Designing a minibinder against a barstar domain

A phenylalanine on the last strand of the target offered a broad aromatic surface at a site made mostly of strands, with lysines and a proline nearby. The target was a barstar (barnase inhibitor) domain-containing protein from Gammaproteobacteria, and the binder was an 88-residue minibinder. All structures and binding outcomes described here came from computer prediction, not from measurement.

Target sequence: MKVIIDWSEIQSPDDYFSQLLPQVGAPDWHGRNLNALADSLVTGGINKLEPPFCLINLQTGSVPPELQDFVTGLNEIYDEASSNGRKISVFSE

Starting binder sequence: KKKKKKKKVEELEDEDEEFIIQVGGRTFRIPNTDNLKEVIEIIIEIIDRFEEIIEEADEDDEEYKELLSELFDKVEEIYEKVKKKRKQ

The predicted pose of the binder on its target:
Amino acid sequence: MKVIIDWSEIQSPDDYFSQLLPQVGAPDWHGRNLNALADSLVTGGINKLEPPFCLINLQTGSVPPELQDFVTGLNEIYDEASSNGRKISVFSE
Amino acid sequence: KKKKKKKKVEELEDEDEEFIIQVGGRTFRIPNTDNLKEVIEIIIEIIDRFEEIIEEADEDDEEYKELLSELFDKVEEIYEKVKKKRKQ
Repeated sequence: MKVIIDWSEIQSPDDYFSQLLPQVGAPDWHGRNLNALADSLVTGGINKLEPPFCLINLQTGSVPPELQDFVTGLNEIYDEASSNGRKISVFSE
Repeated sequence: KKKKKKKKVEELEDEDEEFIIQVGGRTFRIPNTDNLKEVIEIIIEIIDRFEEIIEEADEDDEEYKELLSELFDKVEEIYEKVKKKRKQ
């Protein structure tokens, strides 16, 4: 089970969710924001793909500077899920 | 009894040619390289192959999750070692 994010194609948070949500099998009503993601990953029972899974970030040198706060928020969410026993292993190159 | 502990068995994870991972009775190898992109590509390949093996073994969902979590822990450890080298 793996989710692959290509940051060379991401210019906005919406672009990120367009890559992430299909891969985790999120329902069409899933919010496209960090609060919705935190809810689905930490609480669970919403997405088809549940932890444990790995998340692989490619081309992280291409992350626009204006998305750094968004990336920080993503990493906090993945760390929180793993700390609660919902293991999401994150690899970035 | 032979007591040749130096560079025998799986203690050779950081300066030799390969890191070795054993999960679910399977063995996987990751090159000892400082190329983070190469390591991640190999990690992806190992995960894909491991999932194929587990699916063919017809494991139940809980056993599947435990084996995957064990695999992820071990590959993450290697990834962190490689990442730490690059941040020097």

The binder met the target with two helices. Its first helix, including I44, I47, D48 and E51, faced target M1, K2, C54 and I56. Its second helix set F72 among target P52, F53, C54, K87 and S89, with D73 and E76 forming salt bridges to target K87. The phenylalanine, target F91, lay against both helices. Each design was built on the best design so far and compared with it, and edits were carried forward only when predicted binding improved.

The first design combined I40V and V82I, and the prediction was that it should bind more tightly than the start. In the first helix, I40 had touched target F91, S92 and E93, whereas the shorter valine reached only E93. Position 82 made no lasting contact either way, but binder L68 gained target M1. The helices may have settled differently, though neither edit could be credited alone. Both were kept.

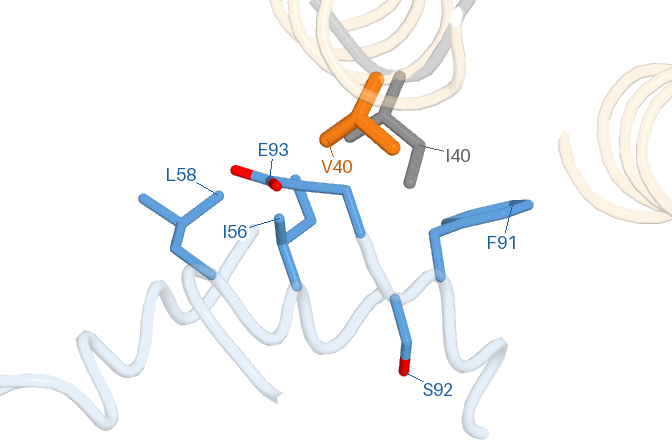
The I40V edit beside target F91, S92 and E93, with the old side chain gray, the new one orange and target residues blue. Only one of the repeated predictions is pictured each time, with dashes for its possible hydrogen bonds; some don't hold up in repeat predictions, and the text doesn't count them.

Next came binder K2N with S69V, whose predicted binding was stronger than that of the best design so far. Position 2 sat in a loop and did not engage the target. In the second helix, S69 had only grazed target P52 and K87, while valine rested against P52, plausibly a better nonpolar match for the proline ring. Binder I47 also gained target K2. Both edits were carried forward.

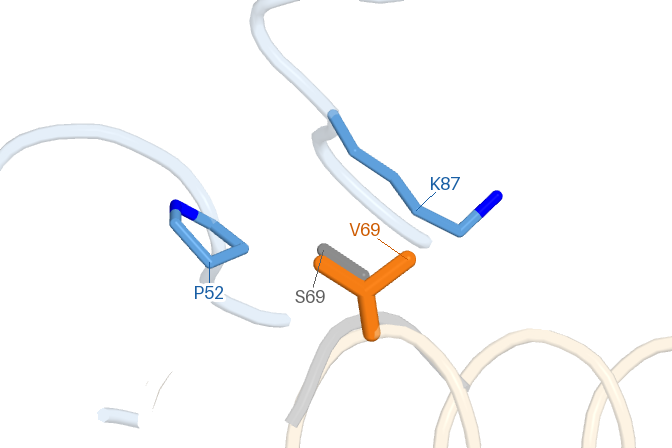
The S69V edit with target P52 and K87.

In terms of predicted binding, E51W with F72M was neither a gain nor a loss. Tryptophan still touched target M1 but gave up the glutamate's hydrogen bond to its backbone. Methionine kept the contacts of F72 except target S89, suggesting that a flexible hydrophobic chain could stand in for the ring.

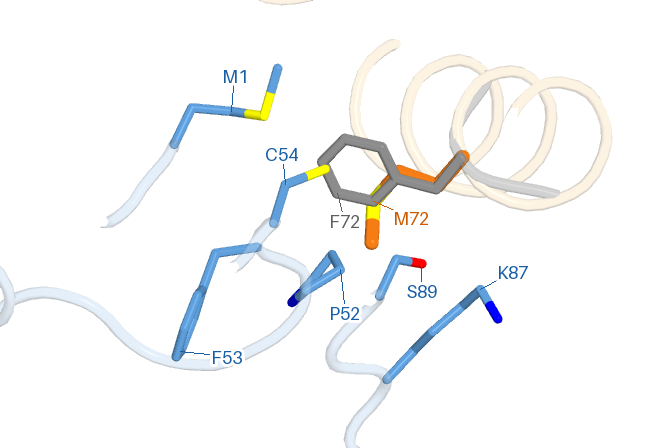
The F72M edit among target P52, F53, C54, K87 and S89.

I43F with F72W greatly weakened predicted binding. Position 43 remained against target F91. W72 reached F91 too and hydrogen-bonded to target S89, but lost F53 and K87, while binder L68 came off target P52. Binder E51 gained a hydrogen bond to the backbone of target K2. The added bulk may have disturbed the fit more than the new bonds could repay.

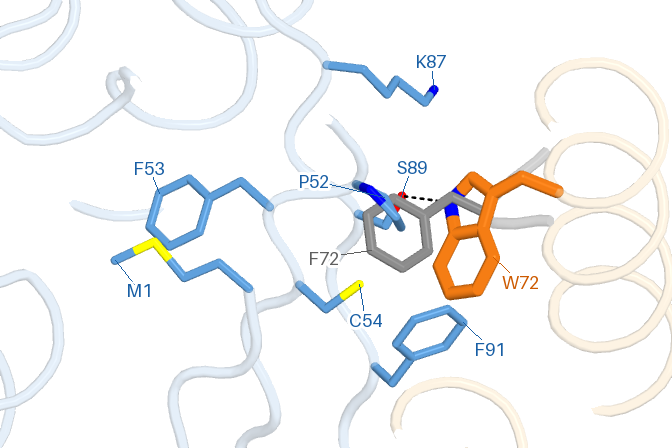
The F72W edit with target P52, F53, C54, K87, S89 and F91.

The design with E51I and Y79N was expected to bind far less tightly than the best design so far. It could not be placed reliably on the target, so its contacts were unknown. Y79, in the second helix, had lain against target F91 and hydrogen-bonded to the backbone of S92. Since position 51 had already accepted tryptophan, losing the tyrosine seemed the likelier cause.

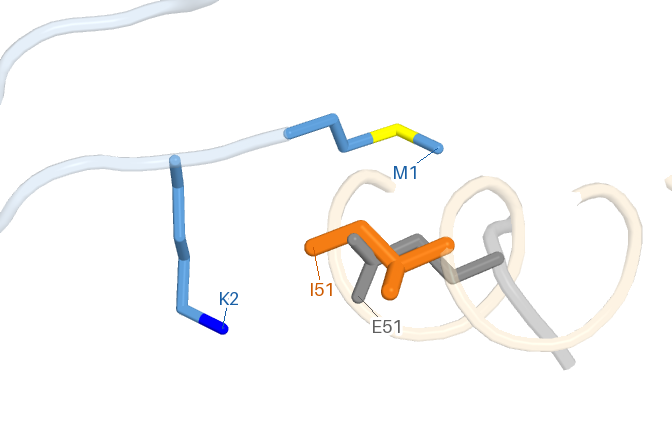
The E51I edit, laid onto the earlier design's pose, near target M1 and K2.

For L36V with E76W, computed binding was weaker. Valine met target E93, which leucine had only brushed. W76 kept target F91 and hydrogen-bonded to the backbone of V90, but lost S89 and the salt bridge to K87. Binder F72 also lost target K87 and S89, and L68 lost M1, so the large neutral ring may have unsettled its neighbours.

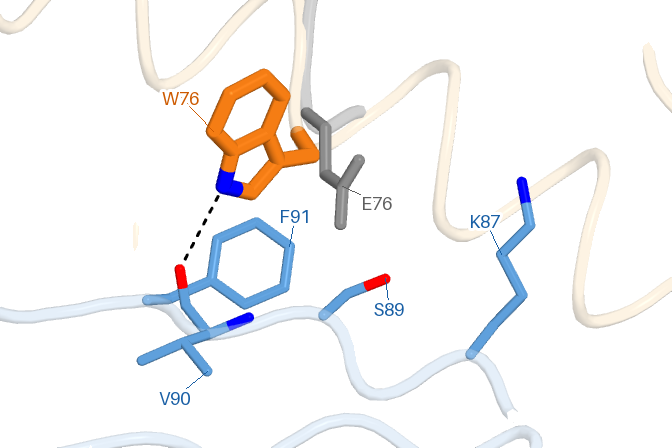
The E76W edit with target K87, S89, V90 and F91.

I44Y with D73Q was a predicted step backward. Tyrosine kept the isoleucine's contacts with target K2 and I56 and added I4. Glutamine, however, hardly reached target K87, where aspartate had made a salt bridge. Either the weakened polar contact or a poorly fitting ring could have been responsible.

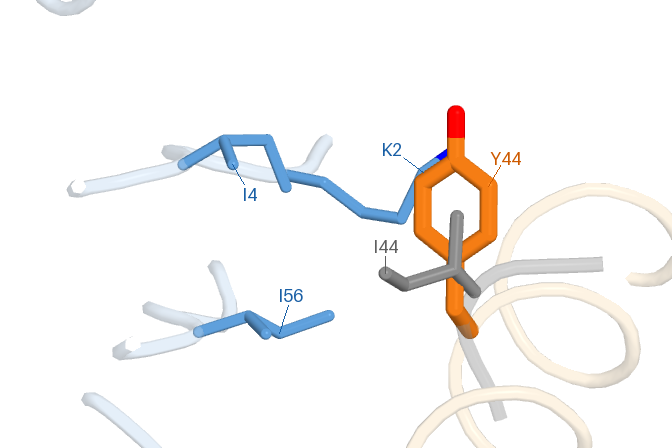
The I44Y edit with target K2, I4 and I56.

I44T with F72N weakened modelled binding. Threonine held target K2 but no longer reached I56, and asparagine retained only target C54 from the patch that F72 had covered. Binder K65 lost target P52, L68 lost M1, and the D73 salt bridge disappeared. Small polar side chains probably left too much nonpolar surface uncovered.

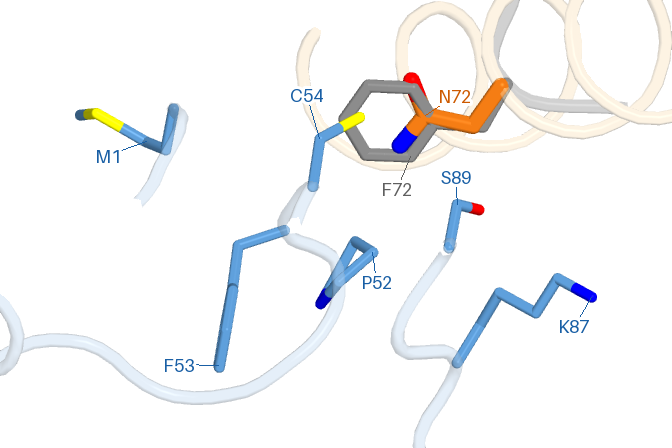
The F72N edit among target P52, F53, C54, K87 and S89.

The prediction for E51K with E76Y was that it should bind less tightly than the best design so far. Lysine touched target M1 without the backbone hydrogen bond. Tyrosine stayed against target F91 but lost S89 and the K87 salt bridge, and binder F72 again slipped from both those residues. The resemblance to E76W pointed toward position 76.

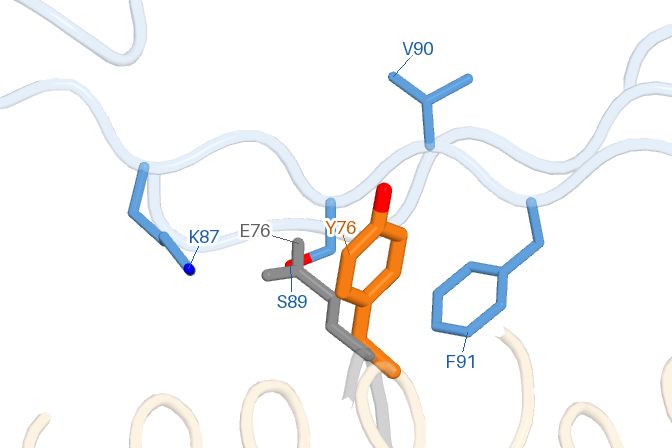
The E76Y edit with target K87, S89, V90 and F91.

With I44M and E51S, predicted binding was on par with the best design so far. Methionine preserved the contacts with target K2 and I56, while serine made only glancing contact with target M1. This was further evidence that the glutamate's hydrogen bond was dispensable.

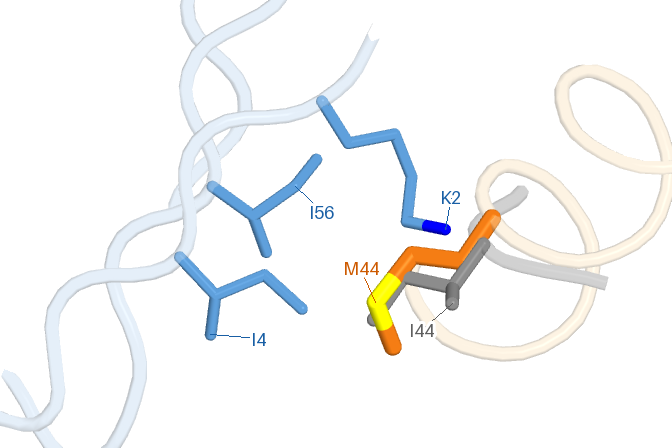
The I44M edit with target K2, I4 and I56.

In terms of computed binding, L36Q, I47W and D48W together were a large step backward. Glutamine touched target E93. W47 kept target K2 but exchanged C54 for M1, and W48 leaned on target K2 without the aspartate's salt bridge. Adjacent tryptophans in the first helix probably crowded this spot as well as removing a favourable charge pair.

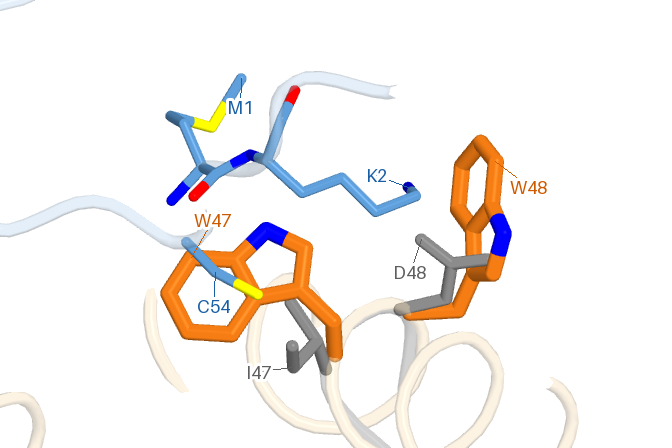
The I47W and D48W edits with target M1, K2 and C54.

E51Y with E76M weakened predicted binding. Tyrosine only skimmed target M1 and K2. Methionine lay along target S89, V90 and F91 but could not form the salt bridge to K87, a loss shared by every replacement of E76. Elsewhere, binder I44, I47 and L68 lost target K2, C54 and M1 respectively, so that bridge may not have been the whole explanation.

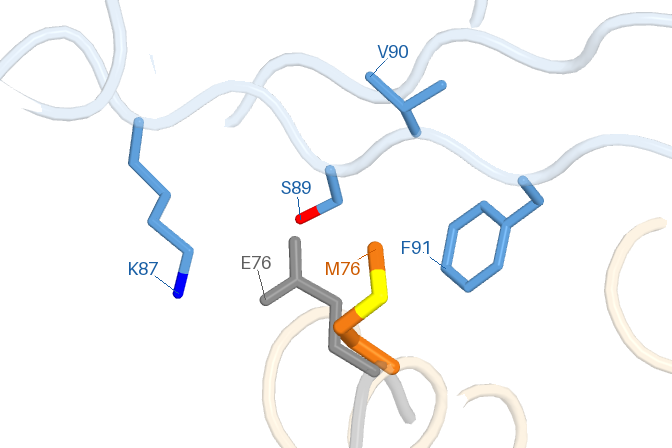
The E76M edit with target K87, S89, V90 and F91.

The design with I44Q and D73N was expected to bind as well as the best design so far. Glutamine still spanned target K2 and I56, and asparagine replaced the salt bridge to target K87 with a hydrogen bond, although binder L68 lost target M1. Position 73 apparently could do without a charge if it still bonded to the lysine, which Q73 had not.

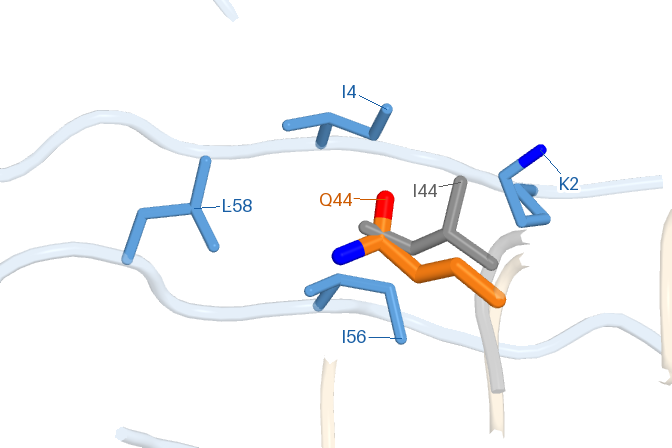
The I44Q edit with target K2, I4, I56 and L58.

For I47V, E63L and V75L together, modelled binding was stronger than that of the best design so far. Valine kept target K2 and C54, position 63 stayed out of contact, and L75 met target F91 as V75 had. Binder V69 gained target K87. Trimming one helix while enlarging the other may have improved the fit, but the contacts changed too little to show why. All three edits were carried forward.

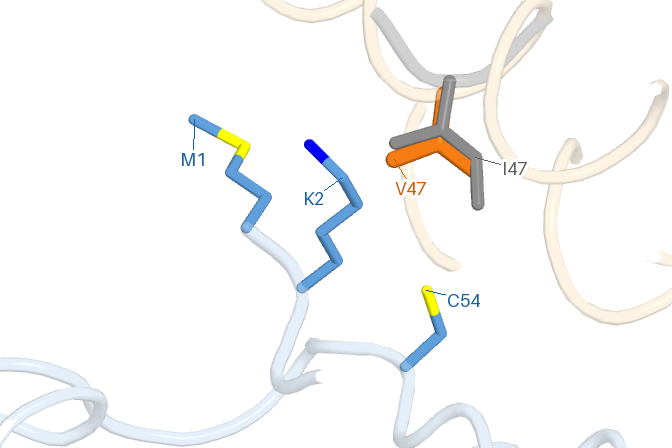
The I47V edit with target M1, K2 and C54.

L75M with E77I was a large step backward in predicted binding, and no dependable complex emerged. L75 had rested on target F91, while its second-helix neighbour E77 had made no lasting contact. Position 75 may prefer a branched side chain, or the isoleucine may have disturbed the helix.

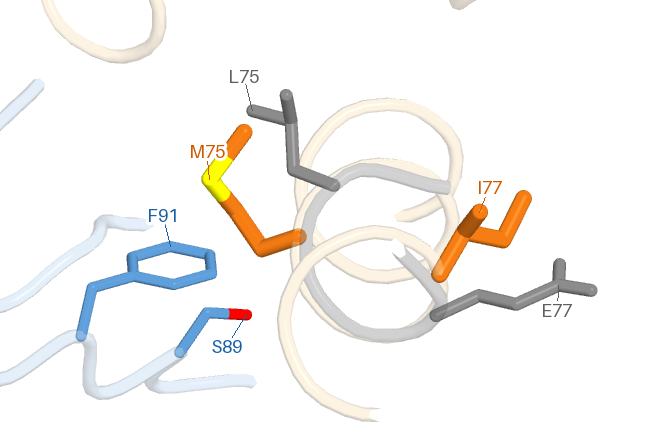
The L75M and E77I edits, laid onto the earlier design's pose, near target S89 and F91.

K6N, I46V and E59V greatly weakened predicted binding and left the binder's placement uncertain. Positions 6 and 59 were in loops and 46 was in the first helix. None had engaged the target, so contacts offered no explanation, though an effect on the binder's own fold was possible.

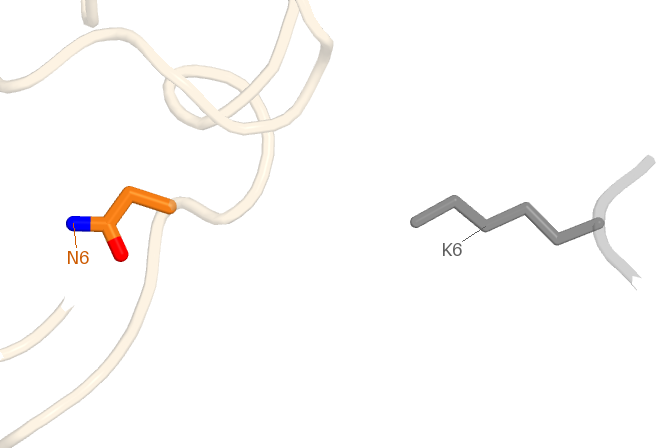
The K6N edit, laid onto the earlier design's pose, with no target residue close enough to draw.

The prediction for E10L, Q22T and D60S was that this design should bind as well as the best design so far. These loop and strand positions stayed clear of the target before and after. Binder Y64 gained contact with target M1, to no evident benefit.

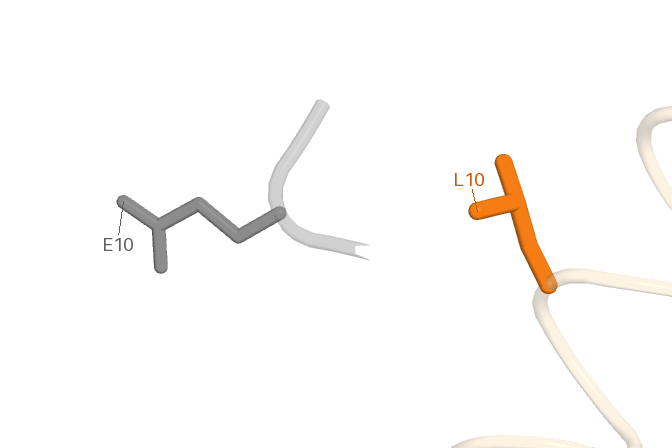
The E10L edit, with the old binder laid onto the new pose and no target residue close enough to draw.

With E51Q, F72Y and Y79S, computed binding was far weaker, and no trustworthy arrangement on the target was found. E51 had by then been simply resting on target M1. Tyrosine added a hydroxyl where F72 had covered a largely nonpolar patch, and serine removed the ring and reach that Y79 had brought to target F91 and S92. Either could have mattered, although the result echoed the design containing Y79N.

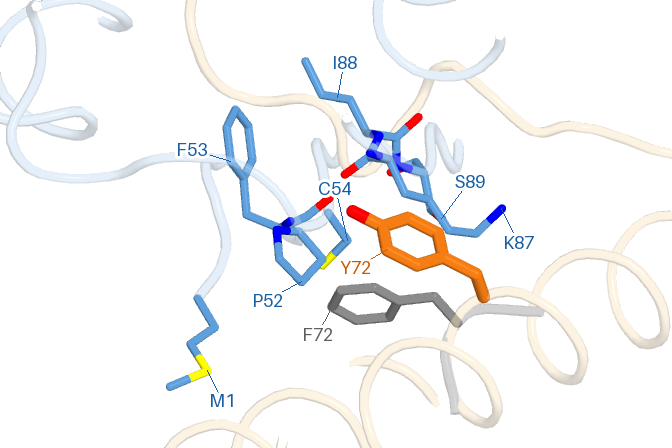
The F72Y edit, laid onto the earlier design's pose, among target P52, F53, C54, K87 and S89.

The best design overall carried K2N, I40V, I47V, E63L, S69V, V75L and V82I. It was predicted to bind far better than the start, with a confidently modelled interface.

Final binder sequence: KNKKKKKKVEELEDEDEEFIIQVGGRTFRIPNTDNLKEVVEIIIEIVDRFEEIIEEADEDDELYKELLVELFDKLEEIYEKIKKKRKQ

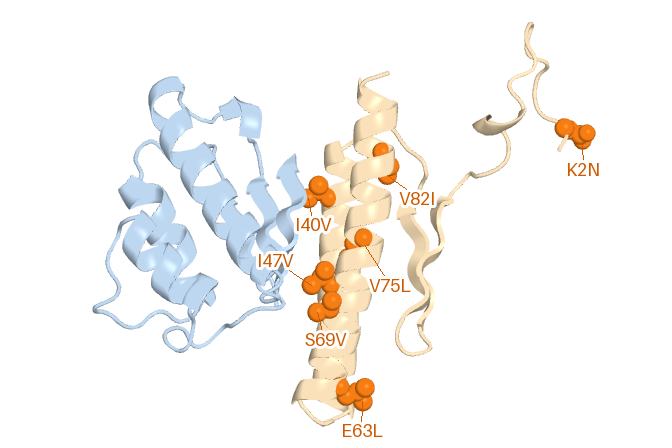
The final complex, with the target pale blue, the binder pale orange and side chains that differ from the start as orange spheres.

The predictions favoured surrounding target F91 with binder I43, L75 and Y79, the tyrosine also bonding to the backbone of target S92. Over target P52, F53 and C54 they favoured phenylalanine at binder position 72, with methionine tolerated and V69 alongside. Target K87 was best served by E76 together with aspartate or asparagine at 73, and target K2 by D48 beside a compact V47. Position 44 accepted isoleucine, methionine or glutamine spanning target K2 and I56, and position 51 accepted residues as different as serine and tryptophan. Because edits came in groups, these preferences remained inferences. The predictions argued against replacing E76 with a neutral residue, shrinking Y79, putting tryptophan at 47, 48 or 72, making 72 more polar, or assuming that positions away from the interface were free to change.